# A minibinder for 7,8-dihydroneopterin aldolase

The target was bacterial 7,8-dihydroneopterin aldolase, an enzyme of folate biosynthesis. Its binding site comprised a largely charged helix, neighboring strands bearing tyrosines, and a proline-rich loop.

Target sequence: MDKIFFKQMYFYGYHGAYPEENRLGQRFYVDLELGLDLRPSALTDDLNKTVNYAEVYGAVRKEVEETQVQLVETLAERIADRLLQDFPIEQVLVRVTKPDPPIPGHYQAVGVEIFRSRA

Starting binder, a helical design of 78 residues: PTEEQVAAASKALIEEVKSGEFTVSDNPEGNKLARKLFLENGENPDRAYYDSLSPSKRELLELAVGEFMRLLGRKIYQ

Predicted structure:
């Protein structure tokens, strides 16, 4: 299936299971893949037949910046649900990444990636 | 780790940053911004400080908080 993608959208959020994450905040990255057939818009050059990128970005920003949950799994699920509800897409892949989690070790980041589709 | 262990590690690390004996960033402005956050953020989430910063200062703070989080993890699991 064709896709529209967003790579490494940066946000500052207050999600996390530790009170320090909720008080101090941290960076979150969000990656998306929006599954839809791109031929209708491409063959007609018609903006009304595609997804508005600015509106998708705003929806993600609201979920990351205007809510607070404990788990990145929950945040990813909320983003996926909102995008499927508000946009004419068939599928969505959502990756939520914490580059600086309070976990010891040698890694670049920790996160989750989920895939959801219309029933 | 228990909630008590996390709280103790956090308190100890914040005191070290407040005293100036420990830095969370190689950038002096980043340390200054992070130290101000730790002193003024209190016990509740407060986004107003972050939202008041210019984009360049937000970036410096973000990196400093990130380093704090990694150090917190090491202190919890030492």
């Amino acid at each position: 299936m064709d896709k529209i993608f967003f790579k490494q959208m940066y946000f500052y959020g207050y999600h996390g299971a530790y009170p320090e994450e909720n008080r101090l905040g941290q960076r979150f990255y969000v990656d998306l893949e929006l599954g839809l057939d791109l031929r209708p818009s491409a063959l007609t050059d018609d903006l009304n037949k595609t997804v508005n990128y600015a509106e998708v970005y705003g929806a993600v920003r609201k979920e990351v910046e205007e809510t607070q949950v404990q788990l990145v799994e929950t945040l990813a699920e909320r983003i996926a649900d909102r995008l499927l509800q508000d946009f004419p897409i068939e599928q969505v892949l959502v990756r939520v990444t914490k580059p600086d989690p309070p976990i010891p070790g040698h890694y670049q980041a920790v996160g989750v990636e989920i895939f959801r589709s219309r029933a | 780790p228990t909630e008590e262990q996390v709280a103790a590690a956090s308190k100890a690390l914040i005191e070290e940053v407040k005293s100036g004996e420990f830095t969370v960033s190689d950038n002096p402005e980043g340390n200054k911004l992070a130290r101000k956050l730790f002193l003024e953020n209190g016990e509740n989430p407060d986004r107003a400080y972050y939202d008041s910063l210019s984009p360049s200062k937000r970036e410096l703070l973000e990196l400093a908080v990130g380093e704090f989080m990694r150090l917190l993890g090491r202190k919890i699991y030492q």

Every structure and outcome described here was predicted by a model, and none was measured. Each variant was built on the running best.

## G30P+Y77F

G30P+Y77F was a predicted improvement on the starting design and became the running best. In binder helix 4, F77 gave up the tyrosine's hydrogen bond to target Y18 but still rested against target P104. Position 30, in helix 2, had no stable contact before or after, and binder L37 left target L24. The contacts did not explain the gain, and neither change could be credited alone.

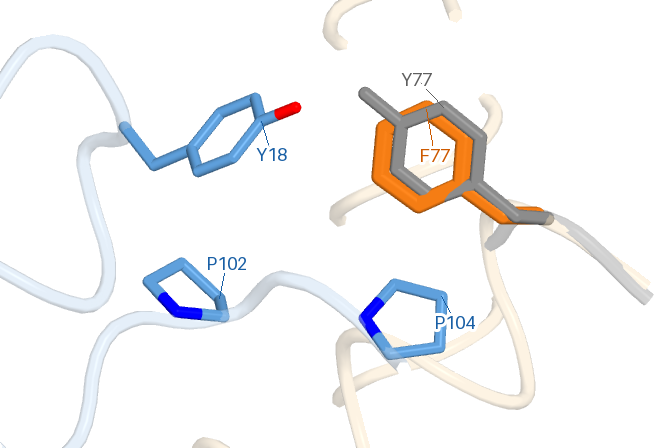
Y77F beside target Y18, P102 and P104, with the old side chain gray, the new one orange and target residues blue. Throughout, dashed lines are the polar contacts of just the one model drawn; the text goes by what most predictions agree on, which may be fewer bonds.

## N41Y

The N41Y variant gained predicted affinity and was carried forward. The asparagine in helix 2 had only grazed target L24. Tyrosine packed against that leucine and hydrogen-bonded to its backbone and to target Y14. The longer side chain probably suited a spot offering both nonpolar surface and polar partners.

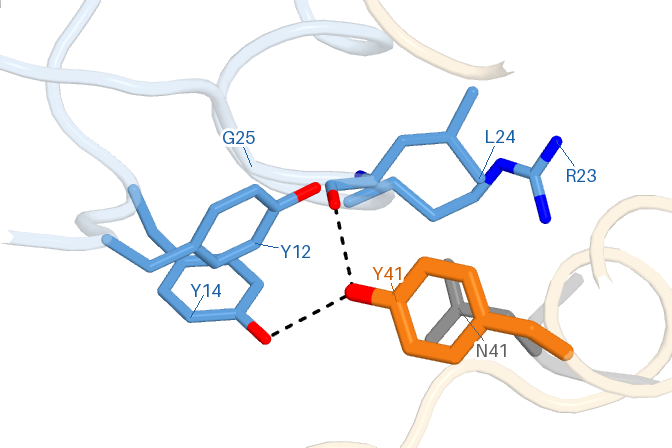
N41Y with target Y12, Y14, R23, L24 and G25.

## Y41F

Relative to the running best, Y41F seemed to strongly disfavor complex formation in the model. The ring still met target L24, but both hydrogen bonds vanished, and binder P45 lost contact with that leucine. Since only a hydroxyl had been removed, its bonds probably helped anchor helix 2.

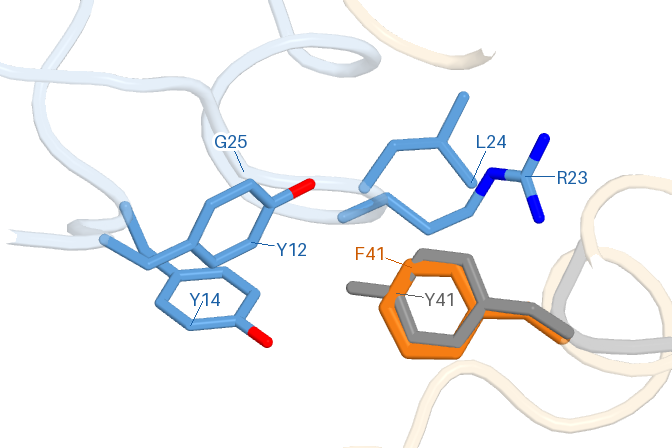
Y41F with target Y12, Y14, R23, L24 and G25.

## A64M

Predicted binding after A64M appeared unchanged, and the change was not kept. Neither side chain at this helix 4 position engaged the target steadily. Elsewhere, binder R70 gained packing with target D100, while binder E3 and M69 left target P19 and P102, respectively.

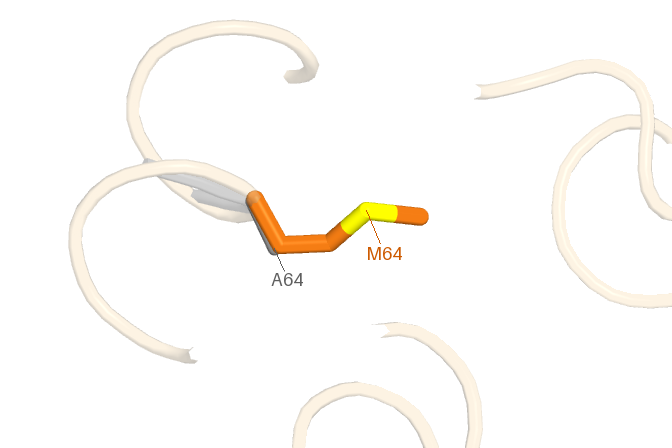
A64M, with no target residue near enough to draw.

## I14A+L72K

Computationally, the binder carrying I14A+L72K bound far less favorably than the running best. K72 in helix 4 stayed against target E20 and added a salt bridge, while position 14 in helix 1 lost a glancing contact with target R23. Binder L13 reached that arginine, but binder E3, V6 and S10 lost interactions with target P19, Y18 and E20. Replacing two hydrophobic side chains may have unsettled helix 1.

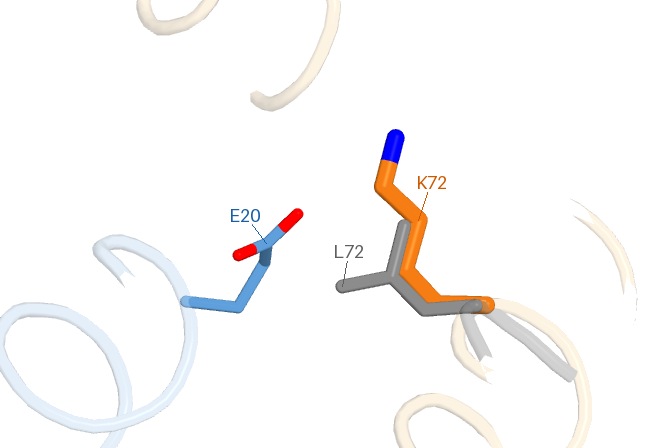
L72K beside target E20.

## E62S

E62S brought no appreciable predicted difference from the running best and was left behind. Serine in helix 4 preserved packing with target Y12 and R27 but lost the glutamate's hydrogen bond and packing with target Y10, which therefore seemed dispensable.

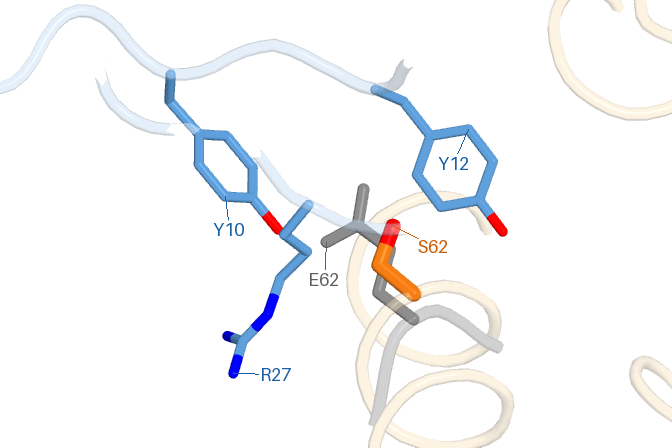
E62S with target Y10, Y12 and R27.

## E3I+F68W

The E3I+F68W variant lost predicted affinity. In helix 1, I3 only brushed target P19, where glutamate had packed. In helix 4, W68 met target L24 as phenylalanine had, its extra bulk finding no new partner. Binder M69 also left target E20, although binder R70 gained a hydrogen bond to the backbone of target P99. Either change could have been responsible.

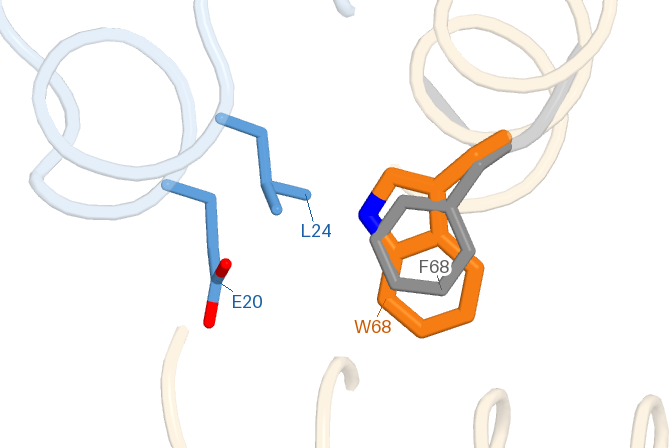
F68W with target E20 and L24.

## R47E

Relative to the running best, R47E was predicted to strongly disfavor complex formation. The arginine in helix 3 had hydrogen-bonded to the backbone of target Y12, lain against target Y14 and formed a salt bridge with target E65. Glutamate kept none of this, plausibly because it could not donate that hydrogen bond and faced a like charge.

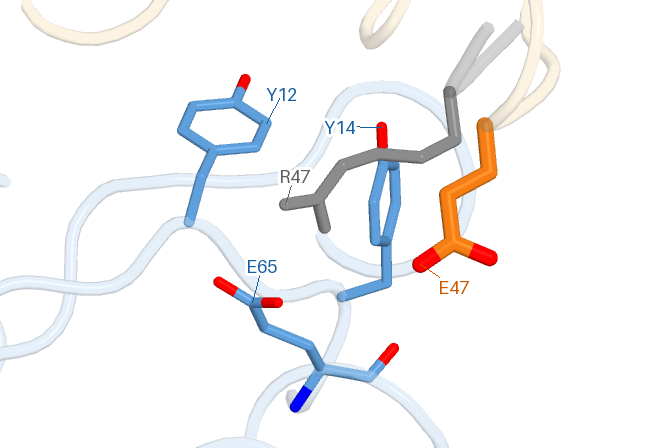
R47E with target Y12, Y14 and E65.

## P45E

Predicted binding after P45E appeared greatly reduced. The proline, in the loop between binder helices 2 and 3, had nestled against target R23 and L24. The variant could not be placed reliably on the target, so its contacts were unknown. Proline's rigidity and nonpolar ring may both have mattered.

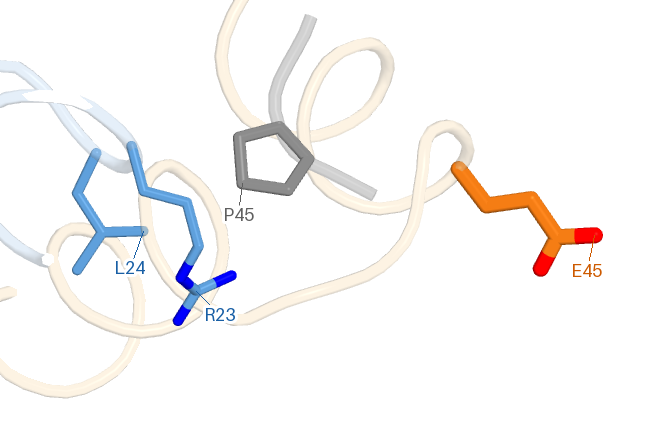
P45E laid onto the earlier design's pose, with target R23 and L24.

## S10M+R47D

Computationally, the binder carrying S10M+R47D bound much less favorably than the running best. M10 in helix 1 touched target E20 without serine's hydrogen bond. D47 lost the arginine's links to target Y12 and E65 and scarcely reached target Y14. The resemblance to R47E implicated the acidic side chain, though a cost from methionine remained possible.

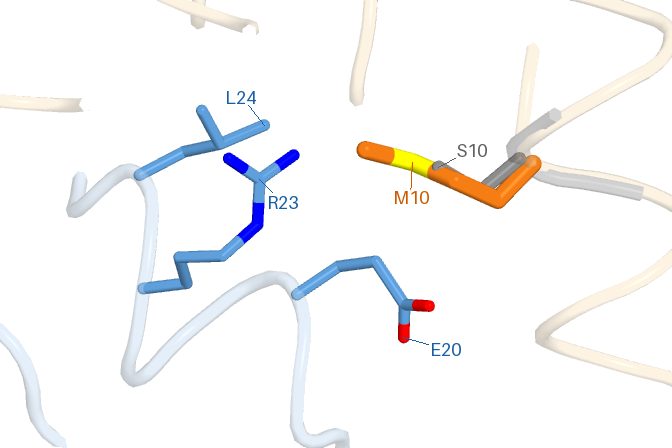
S10M with target E20, R23 and L24.

## Y41F+L72Y

Y41F+L72Y was predicted to roughly match the running best and was not adopted. F41 again lacked the hydrogen bonds to target Y14 and L24. However, where binder L72 had met only target E20, Y72 also reached target Y18 and P102 and hydrogen-bonded to the E20 backbone. Because Y41F alone had been so costly, L72Y appeared to compensate, perhaps by supplying another anchor.

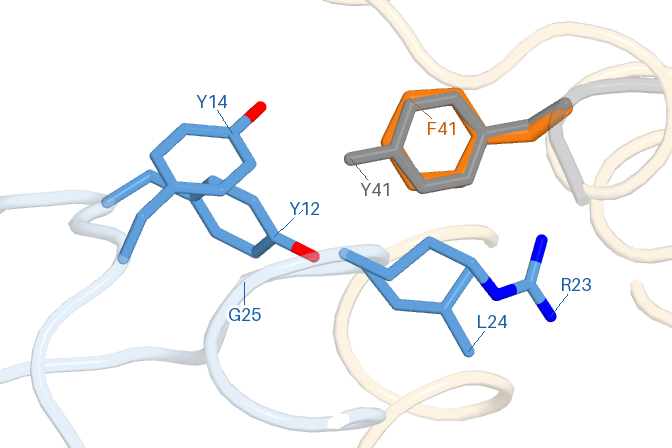
Y41F among target Y12, Y14, R23, L24 and G25.

## Y41N+G73L

The Y41N+G73L variant suffered a large loss of predicted affinity. N41 kept a hydrogen bond to the backbone of target L24 but lost the packing there and the bond to target Y14. Binder P45 and M69 also left L24. In helix 4, L73 pressed against target Y18 and P102, where glycine had only skimmed the proline-rich loop. These new contacts either failed to compensate or were themselves disruptive.

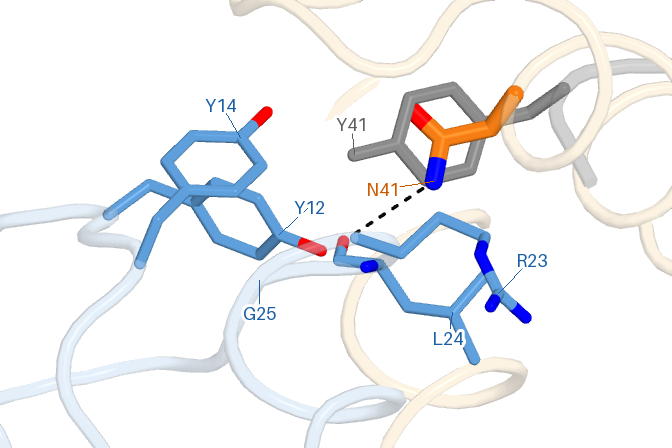
Y41N with target Y12, Y14, R23, L24 and G25.

## L63P

Relative to the running best, L63P seemed to disfavor the modelled complex. Position 63 lost only a faint contact with target R27, but binder Y41 traded its hydrogen bonds to target Y14 and L24 for one to target E20. Proline may have distorted helix 4 and shifted how the binder sat.

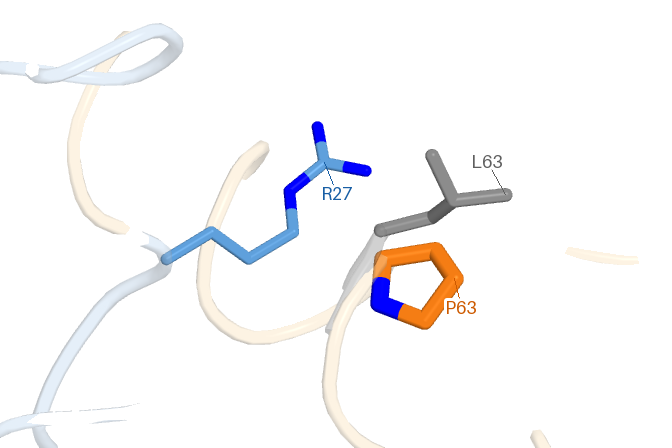
L63P beside target R27.

## S10G

Predicted binding after S10G appeared unchanged, and serine was retained. Glycine lost the hydrogen bond to target E20 and hardly contacted that residue, suggesting that the bond contributed little.

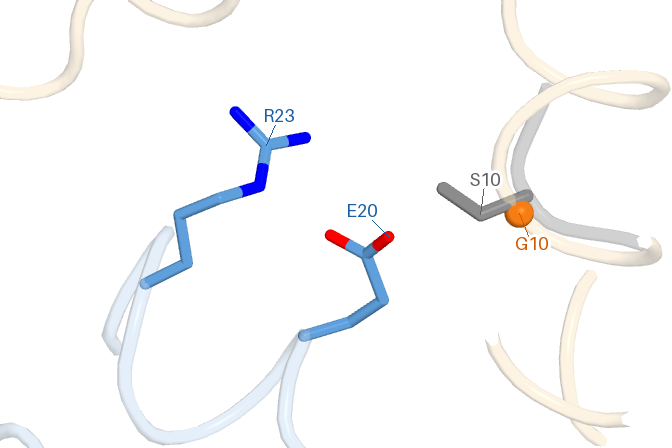
S10G with target E20 and R23.

## E62V+F77L

Computationally, the binder carrying E62V+F77L bound less favorably than the running best. V62 kept contact with target Y12 and R27 but lost target Y10, while L77 stayed on target P104. Binder E3 and V6 left target P19 and Y18. Since E62S had shed Y10 harmlessly, likelier causes were valine's poor fit to a helix or the missing aromatic ring at position 77.

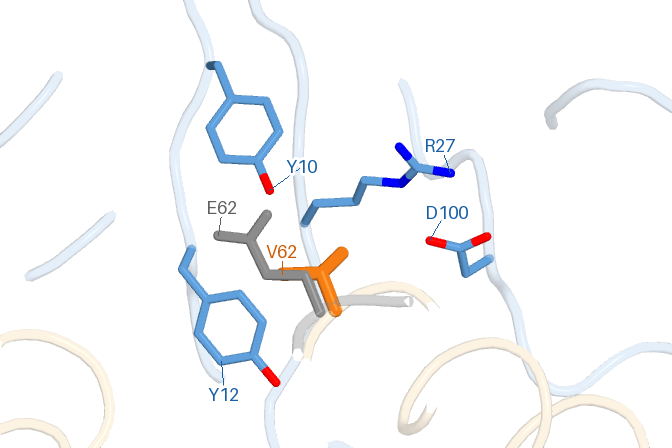
E62V with target Y10, Y12, R27 and D100.

## S10Y+F38Y

S10Y+F38Y was a large predicted regression from the running best. Binder Y10 still touched target E20 but hydrogen-bonded to target R23 instead, and binder E3 left target P19. Y38 in helix 2 maintained phenylalanine's contact with target L24. Crowding at position 10 or a poorly accommodated hydroxyl at 38 was possible, but the contacts did not settle the cause.

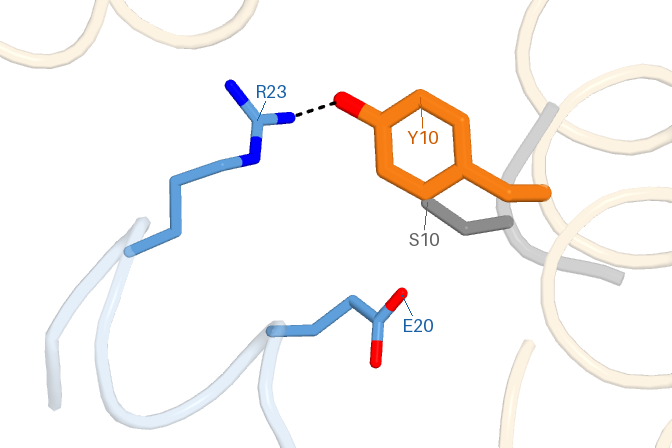
S10Y with target E20 and R23.

## G42F+E67R

The G42F+E67R variant gained predicted affinity and became the running best. F42 in helix 2 retained glycine's backbone hydrogen bond to target R23 and added packing against target R23 and L24. Position 67 in helix 4 had no stable contact in either form, but nearby binder R70 gained packing with target D100 and hydrogen bonds to the backbones of target P99 and Y107. The new ring may have helped by covering nonpolar surface, though an indirect contribution from R67 could not be excluded.

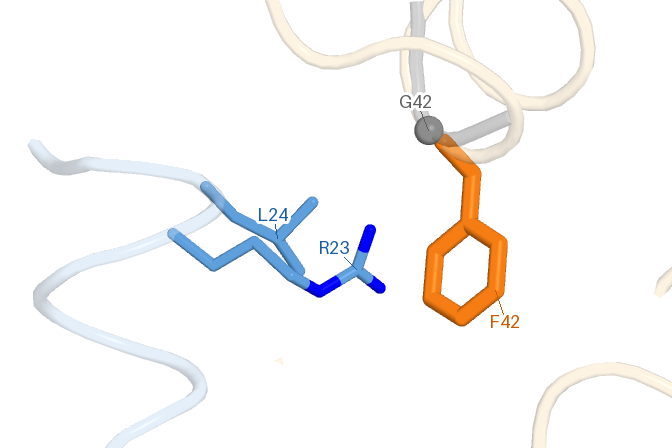
G42F with target R23 and L24.

## The resulting design

The overall best carried G30P+N41Y+G42F+E67R+Y77F. It was predicted to bind far better than the starting design, with a confidently modelled interface.

Final sequence: PTEEQVAAASKALIEEVKSGEFTVSDNPEPNKLARKLFLEYFENPDRAYYDSLSPSKRELLELAVGRFMRLLGRKIFQ

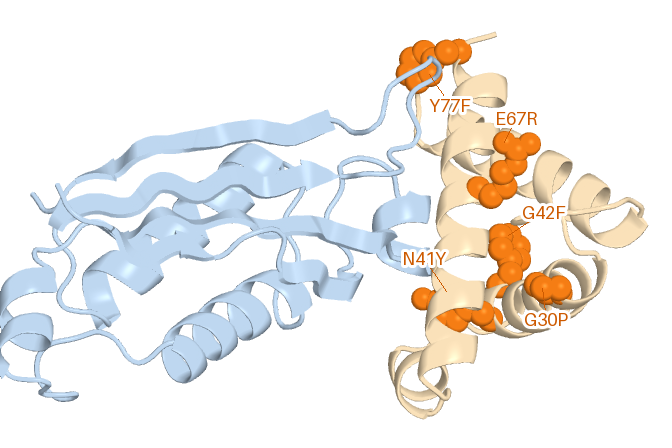
The final complex, with the target pale blue, the binder pale orange and side chains that differ from the start as orange spheres.

## What this target wants from a binder

The predictions favored nonpolar side chains around target L24, supplied by binder Y41, F42, P45, F68 and M69. Single changes most clearly supported three binder residues: tyrosine at 41 for packing and hydrogen bonding, proline at 45 against target R23 and L24, and arginine at 47 opposite target E65. Phenylalanines at 42 and 77 were favored only within paired changes. Binder R70 and F77 engaged the proline-rich loop, and tyrosine at 72 appeared to offset the loss of the hydroxyl at 41. The side-chain hydrogen bonds of binder S10 and E62 seemed optional.

The predictions argued against acidic residues at binder positions 45 and 47, proline at 63, and removing the Y41 hydroxyl without compensation. Paired changes counseled, less certainly, against bulky residues at 10 and against giving up the large hydrophobic side chains at 14 and 72 together.